Engineer: The target is a bacterial integron cassette protein, possibly a single domain of it: MKSSKPGEATSVSVENITPFGIWLYVKDKEYFLNYKDYPYFKDQTLNAIQNVQLLHGFHLYWPELDVDLEIDNLENPEKYPLKYNKQ

The starting design is a 71-residue minibinder: QSYYEQAREAMERFARAGGGASPAERAEYERLLRRLAALPPGSPEWREVYRRMWRTPMGRKLRRFARRAAQ

Predicted starting complex, target first:
Amino acid sequence: MKSSKPGEATSVSVENITPFGIWLYVKDKEYFLNYKDYPYFKDQTLNAIQNVQLLHGFHLYWPELDVDLEIDNLENPEKYPLKYNKQ
Amino acid sequence: QSYYEQAREAMERFARAGGGASPAERAEYERLLRRLAALPPGSPEWREVYRRMWRTPMGRKLRRFARRAAQ
Repeated sequence: MKSSKPGEATSVSVENITPFGIWLYVKDKEYFLNYKDYPYFKDQTLNAIQNVQLLHGFHLYWPELDVDLEIDNLENPEKYPLKYNKQ
Repeated sequence: QSYYEQAREAMERFARAGGGASPAERAEYERLLRRLAALPPGSPEWREVYRRMWRTPMGRKLRRFARRAAQ
């Protein structure tokens, strides 16, 4: 099991789901993940999108979608151009 | 409990539940796990090995198994 501890579940959450993307809260910061750059989340169930884990303090994982991202990708998209490969 | 110990236990639970993985798939994952255990946790090299493990067939099977066990 690569999930974070139960208490760490409060360190990551999907705060809002909009027609154009999702708002992700990680450790006091918010990120907007638009569906054009992150098509993984488009047309998915609310439960699947909200079920996110922060692993090892840097790795974001959505088990129902099998989507994995890193915090560094969100903060530095220019450093990881190929990491935003949609689908 | 270390990530190495957790991964070893996950592999054991998978096998006891009748999980199917070829000897080659297990060997690949175990080799990467040994490399991971030799690296400072969270270091850039540790993260690279961790990413490789995540993408192996064994890694995918363990994740799928864990999702079902959590249901």

How does it sit?

Analyst: Mainly through helix 3, where binder Trp46, Arg47, Tyr50 and Trp54 cover a patch formed by target Leu55, His56, Phe58, His59, Tyr61 and Asp68. Binder Arg51 pairs with target Glu70, while Tyr3 from helix 1 and Arg63 and Arg67 from helix 4 complete the binding face. All structures and binding effects here are computed, not measured.

Engineer: With that as the template, the first mutant combines p.Tyr50Trp, p.Arg60His and p.Arg63Tyr. What happens?

Analyst: Binder Tyr50 lies against target His56, Phe58 and His59, hydrogen bonding to His59. Arg60 has no stable partner, while Arg63 hydrogen bonds to target Tyr61 and forms a salt bridge with Asp66. Predicted binding is reduced. The mutant has no reliable placement, and the loss cannot be assigned to any one replacement.

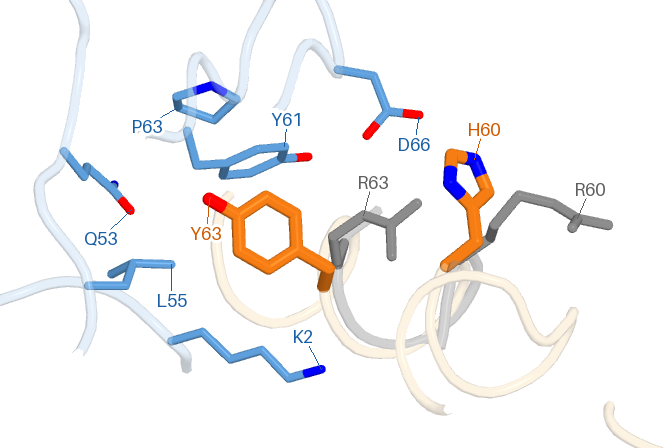
Replacements p.Arg63Tyr and p.Arg60His are overlaid on the template's pose, with old side chains gray, new ones orange, and target residues, including Tyr61, Pro63 and Asp66, blue. Throughout, dashed lines are the polar contacts of just the one model drawn; the text follows the consensus of the predictions, so the two can differ.

Engineer: What about p.Tyr50Phe alone?

Analyst: This keeps the ring that meets target His56, Phe58 and His59 but removes its hydroxyl. Predicted binding is reduced. The pose is uncertain, though losing the hydrogen bond to His59 is a plausible cause.

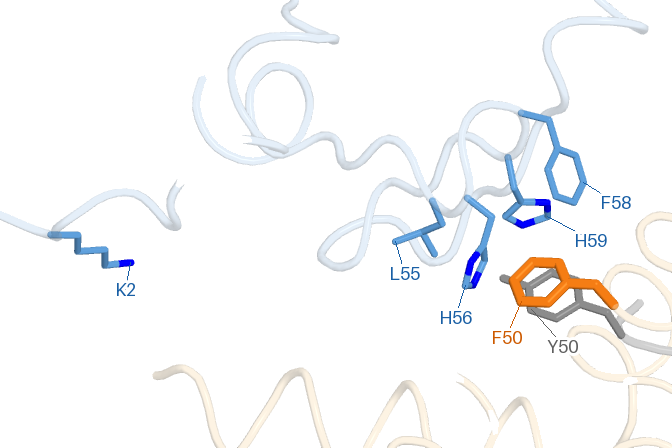
Replacement p.Tyr50Phe is shown with target Leu55, His56, Phe58 and His59.

Engineer: And p.Arg51Glu, next along helix 3?

Analyst: Binder Arg51 forms a salt bridge with target Glu70. Reversing its charge reduces predicted binding. No dependable pose emerges, but a glutamate would probably repel the carboxylate that arginine attracts.

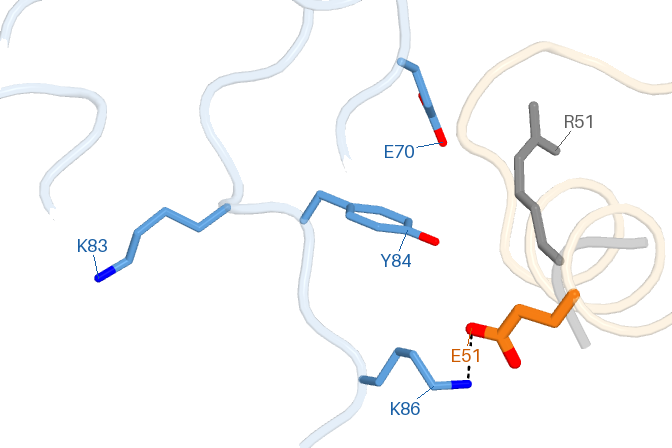
Replacement p.Arg51Glu appears with target Glu70, Lys83, Tyr84 and Lys86.

Engineer: How does p.Trp46Tyr fare?

Analyst: Binder Trp46, in helix 3, rests against target His56 and Phe58. With tyrosine, predicted binding is reduced. The new contacts are unresolved; the smaller ring may cover those aromatic side chains less fully.

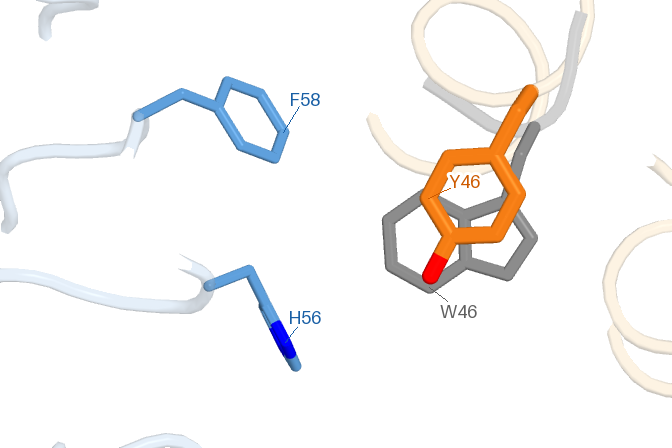
Replacement p.Trp46Tyr is overlaid on the template's pose beside target His56 and Phe58.

Engineer: What does p.Arg47Leu do?

Analyst: Binder Arg47, also in helix 3, lies against target Phe58. Predicted binding is reduced, and the mutant cannot be placed with confidence. Hydrophobicity alone seems insufficient, perhaps because arginine's reach and flat, charged tip suit an aromatic neighbour.

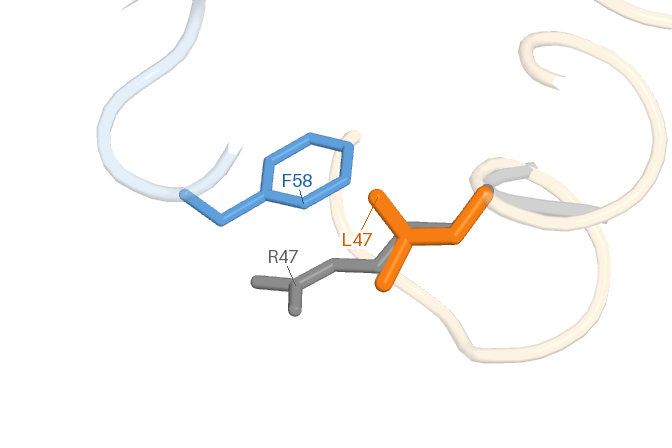
Replacement p.Arg47Leu is overlaid on the template's pose beside target Phe58.

Engineer: And p.Gly42Val?

Analyst: Binder Gly42 sits in the loop before helix 3, with no lasting target contact. Predicted binding is improved, and this mutant becomes the template. Val42 now touches target Phe58, and binder Arg67 gains contact with target Glu64. Valine probably extends the nonpolar surface around Phe58, and it may also stiffen the loop.

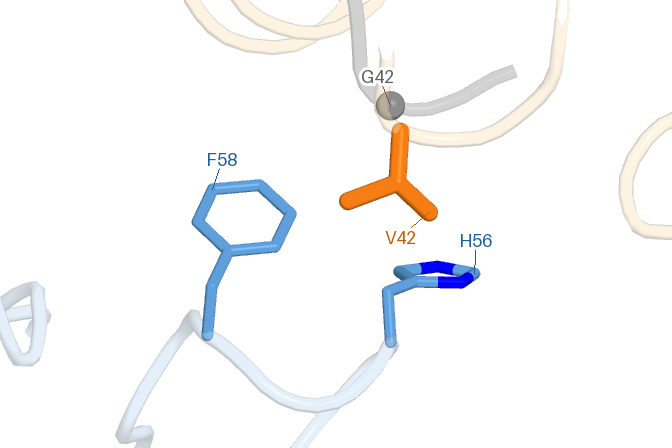
Replacement p.Gly42Val is shown with target His56 and Phe58.

Engineer: On that template, what comes of p.Arg47Gly?

Analyst: Binder Arg47 still leans on target Phe58. Predicted binding is greatly reduced, with no trustworthy pose. Glycine offers no side chain for packing and tends to loosen helices, and either effect could contribute.

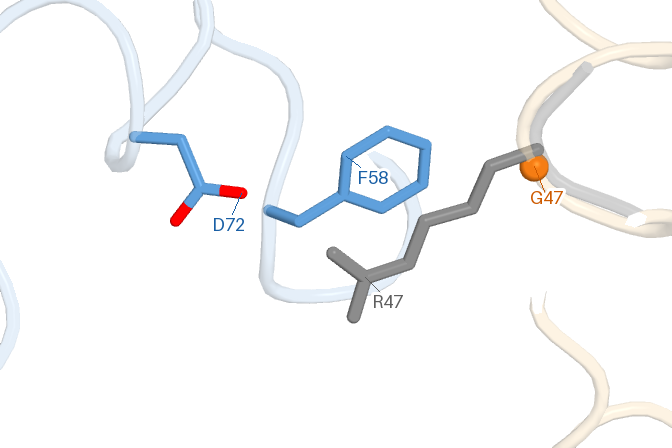
Replacement p.Arg47Gly is overlaid on the template's pose near target Phe58 and Asp72.

Engineer: And p.Arg47Pro?

Analyst: Here proline replaces the same arginine beside target Phe58. The result is a large reduction in predicted binding, and the arrangement is unclear. Proline may distort helix 3, but since leucine and glycine also lose ground, the missing arginine is the likely common cause.

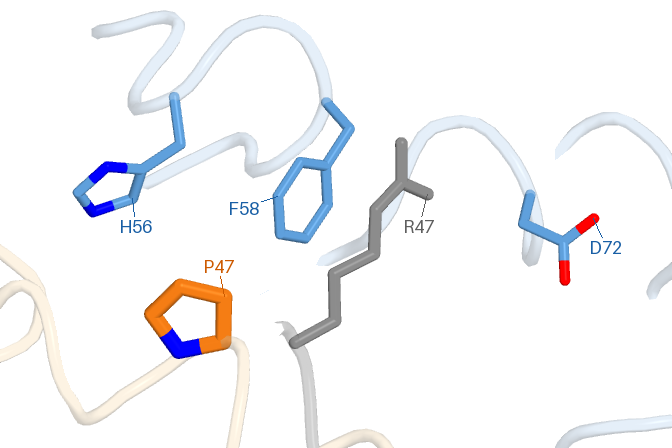
Replacement p.Arg47Pro appears with target His56, Phe58 and Asp72.

Engineer: What about p.Leu36Ser?

Analyst: Binder Leu36, in helix 2, makes no consistent contact with the target. Predicted binding is improved, so Ser36 joins Val42 in the template. Serine makes no such contact either, leaving the gain unexplained.

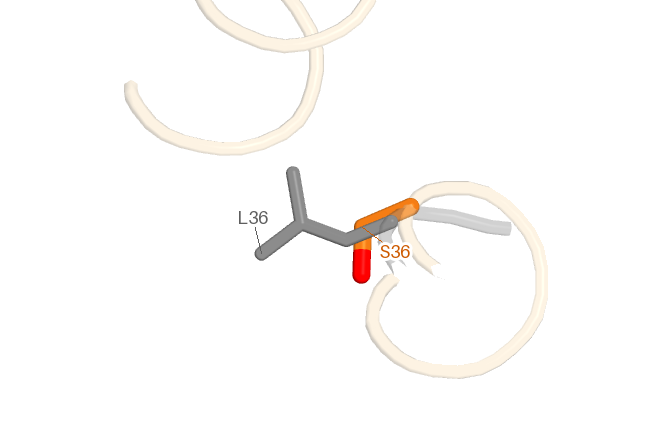
Replacement p.Leu36Ser is shown with no target residue near enough to draw.

Engineer: How does p.Arg68Glu turn out?

Analyst: Binder Arg68 lies late in helix 4, without a regular target partner. Predicted binding is sharply reduced, and no clear pose remains. Direct contacts don't account for this, although added negative charge may be unwelcome near a site bearing target Glu64, Asp66, Asp68 and Glu70.

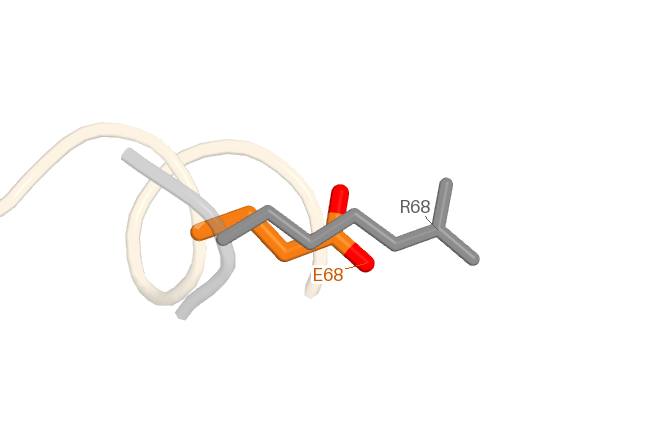
Replacement p.Arg68Glu is overlaid on the template's pose, with no target residue near enough to draw.

Engineer: What does p.Tyr50Phe do on the current template?

Analyst: Binder Tyr50 still touches target His56, Phe58 and His59, with its hydrogen bond to His59. Predicted binding is greatly reduced. Phenylalanine keeps the same packing partners but lacks that bond, which suggests that the hydroxyl matters in its own right.

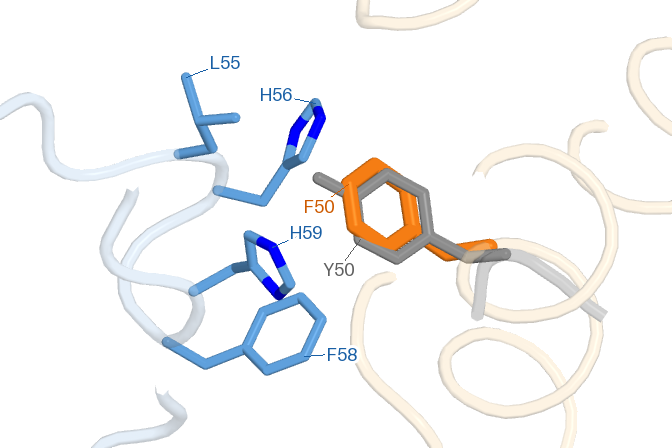
Replacement p.Tyr50Phe is drawn among target Leu55, His56, Phe58 and His59.

Engineer: And p.Arg47His?

Analyst: In this template, binder Arg47 both contacts target Phe58 and forms a salt bridge with Asp72. Histidine strongly reduces predicted binding and leaves the placement in doubt. Being shorter and mostly neutral, it probably lacks the reach and charge that leucine, glycine and proline also fail to supply.

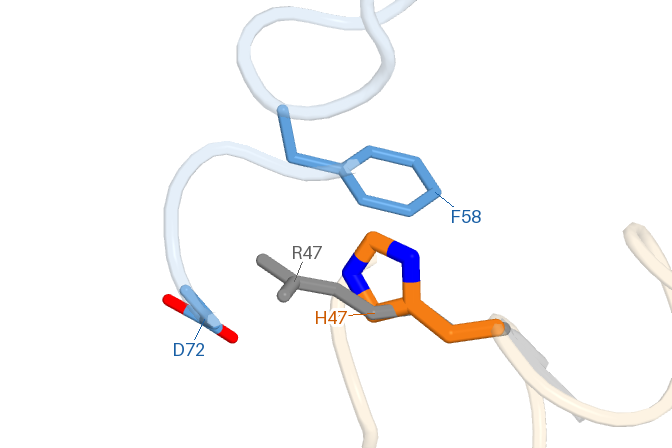
Replacement p.Arg47His is overlaid on the template's pose near target Phe58 and Asp72.

Engineer: What happens with p.Arg60Asp?

Analyst: Binder Arg60, in helix 4, has no persistent target contact. Predicted binding is greatly reduced. Without a reliable pose the reason is tentative, but aspartate could be repelled by nearby target Asp66.

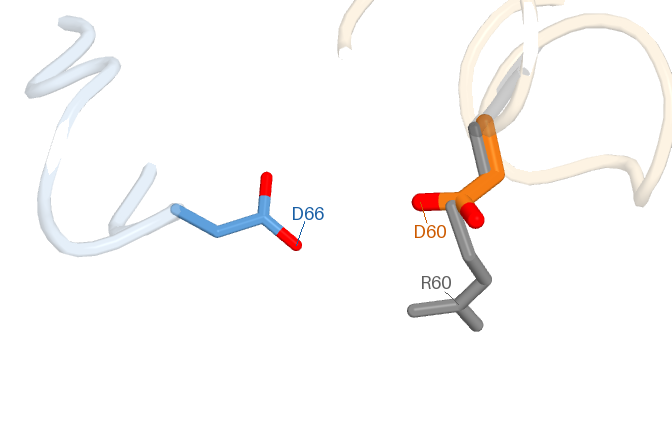
Replacement p.Arg60Asp is overlaid on the template's pose near target Asp66.

Engineer: And p.Arg63Ile, a turn further along?

Analyst: Binder Arg63 rests on target Tyr61 and pairs with Asp66. There is a large reduction in predicted binding, and the new contacts cannot be read. Isoleucine, like the tyrosine in the first mutant, cannot form the salt bridge, which probably contributes.

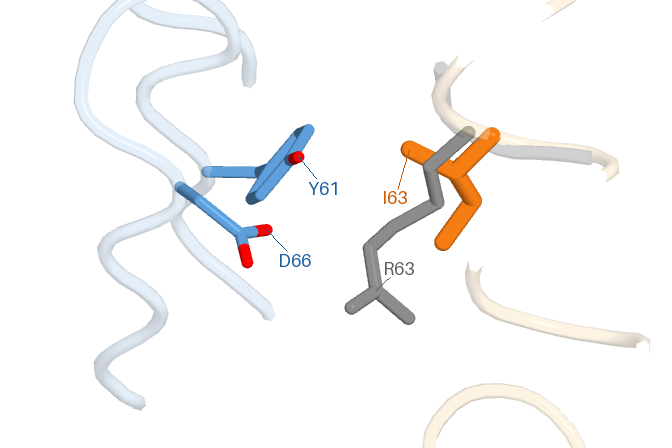
Replacement p.Arg63Ile is overlaid on the template's pose beside target Tyr61 and Asp66.

Engineer: How about p.Tyr3Phe?

Analyst: Binder Tyr3 reaches from helix 1 to target His56. Predicted binding is improved, and Phe3 enters the template. The ring still meets His56, so the contacts offer no clear explanation. Unlike Tyr50, Tyr3 shows no hydrogen bond to the target, which may make its hydroxyl dispensable.

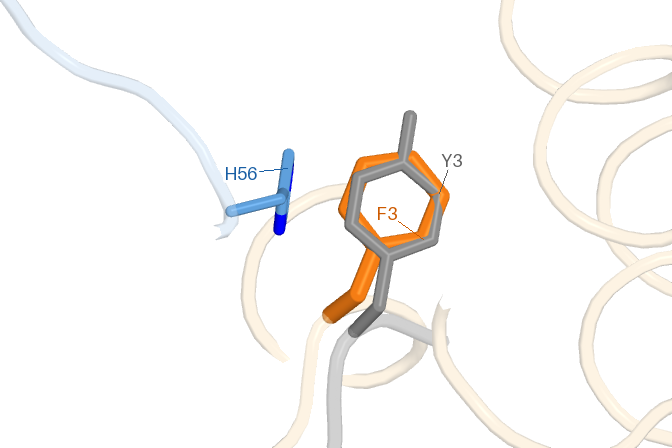
Replacement p.Tyr3Phe is shown with target His56.

Engineer: What comes of combining p.Met53Gln, p.Gly59Ser and p.Arg67Trp?

Analyst: Binder Met53 in helix 3 and Gly59 in helix 4 have no settled target contacts, while Arg67 touches target Pro63 and hydrogen bonds to its backbone. Predicted binding is greatly improved, and all three replacements pass into the template.

Trp67 lies against target Pro63 and Glu64, whereas Gln53 and Ser59 find no regular partners. Binder Arg60 now forms a salt bridge with target Asp66, and binder Arg64 touches Asp66 and hydrogen bonds to the Pro63 backbone. The broad indole may suit that target loop, and serine may steady helix 4, but no replacement can be credited separately.

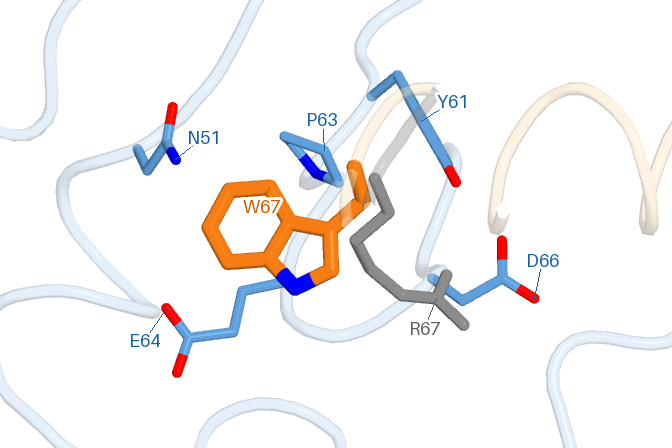
Replacement p.Arg67Trp appears with target Asn51, Tyr61, Pro63, Glu64 and Asp66.

Engineer: And p.Tyr50Arg?

Analyst: Binder Tyr50 retains its packing with target His56, Phe58 and His59 and its bond to His59. Predicted binding is greatly reduced, with no convincing pose. Arginine can donate hydrogen bonds, but the position seems to need tyrosine's particular pairing of ring and hydroxyl.

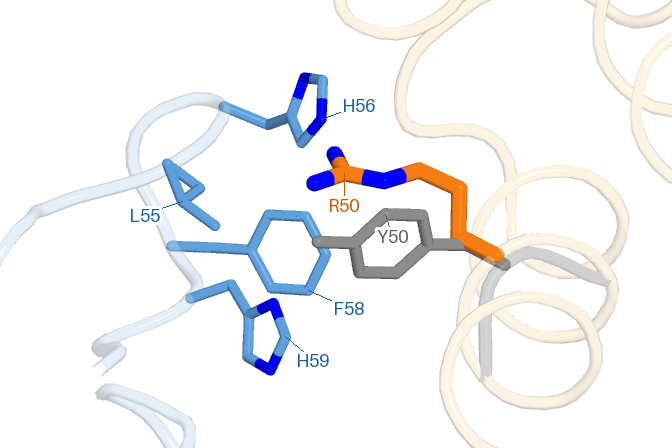
Replacement p.Tyr50Arg is overlaid on the template's pose among target Leu55, His56, Phe58 and His59.

Engineer: Which design is best overall?

Analyst: The template carrying p.Tyr3Phe, p.Leu36Ser, p.Gly42Val, p.Met53Gln, p.Gly59Ser and p.Arg67Trp. Its modelled interface is confident, and predicted binding is greatly improved over the start. Its sequence is: QSFYEQAREAMERFARAGGGASPAERAEYERLLRRSAALPPVSPEWREVYRRQWRTPMSRKLRRFAWRAAQ

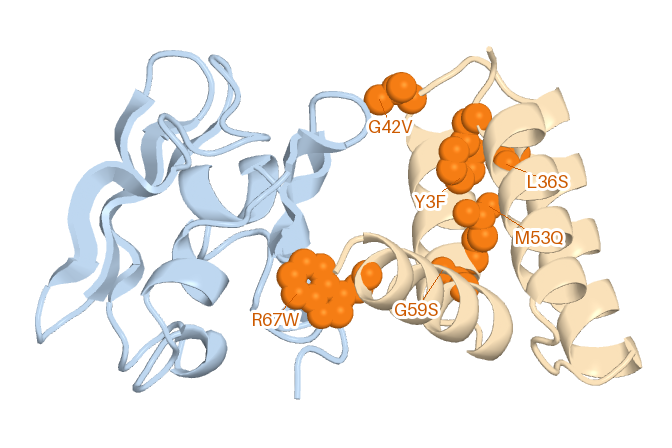
The final complex shows the target in pale blue and the binder in pale orange, with side chains that differ from the start as orange spheres.

Engineer: So what does this target want from a binder?

Analyst: The predictions favor aromatic and nonpolar cover over target His56, Phe58 and His59. On the binder, that means phenylalanine at 3, valine at 42, tryptophan at 46 and, at 50, tyrosine with its hydroxyl. Binder Trp54 extends the cover to target Leu55 and Tyr61 and hydrogen bonds to Asp68, though no mutant tests it.

Around that patch, they favor arginines: binder Arg47 against target Phe58, Arg51 opposite target Glu70, and Arg60, Arg63 and the untested Arg64 around target Asp66. Binder Trp67 over target Pro63 and Glu64 is supported only together with Gln53 and Ser59, and binder Ser36 is favored for reasons the contacts don't reveal.

They argue against acidic side chains at binder positions 51, 60 and 68, a smaller ring at 46, and giving up Arg47, Tyr50 or Arg63.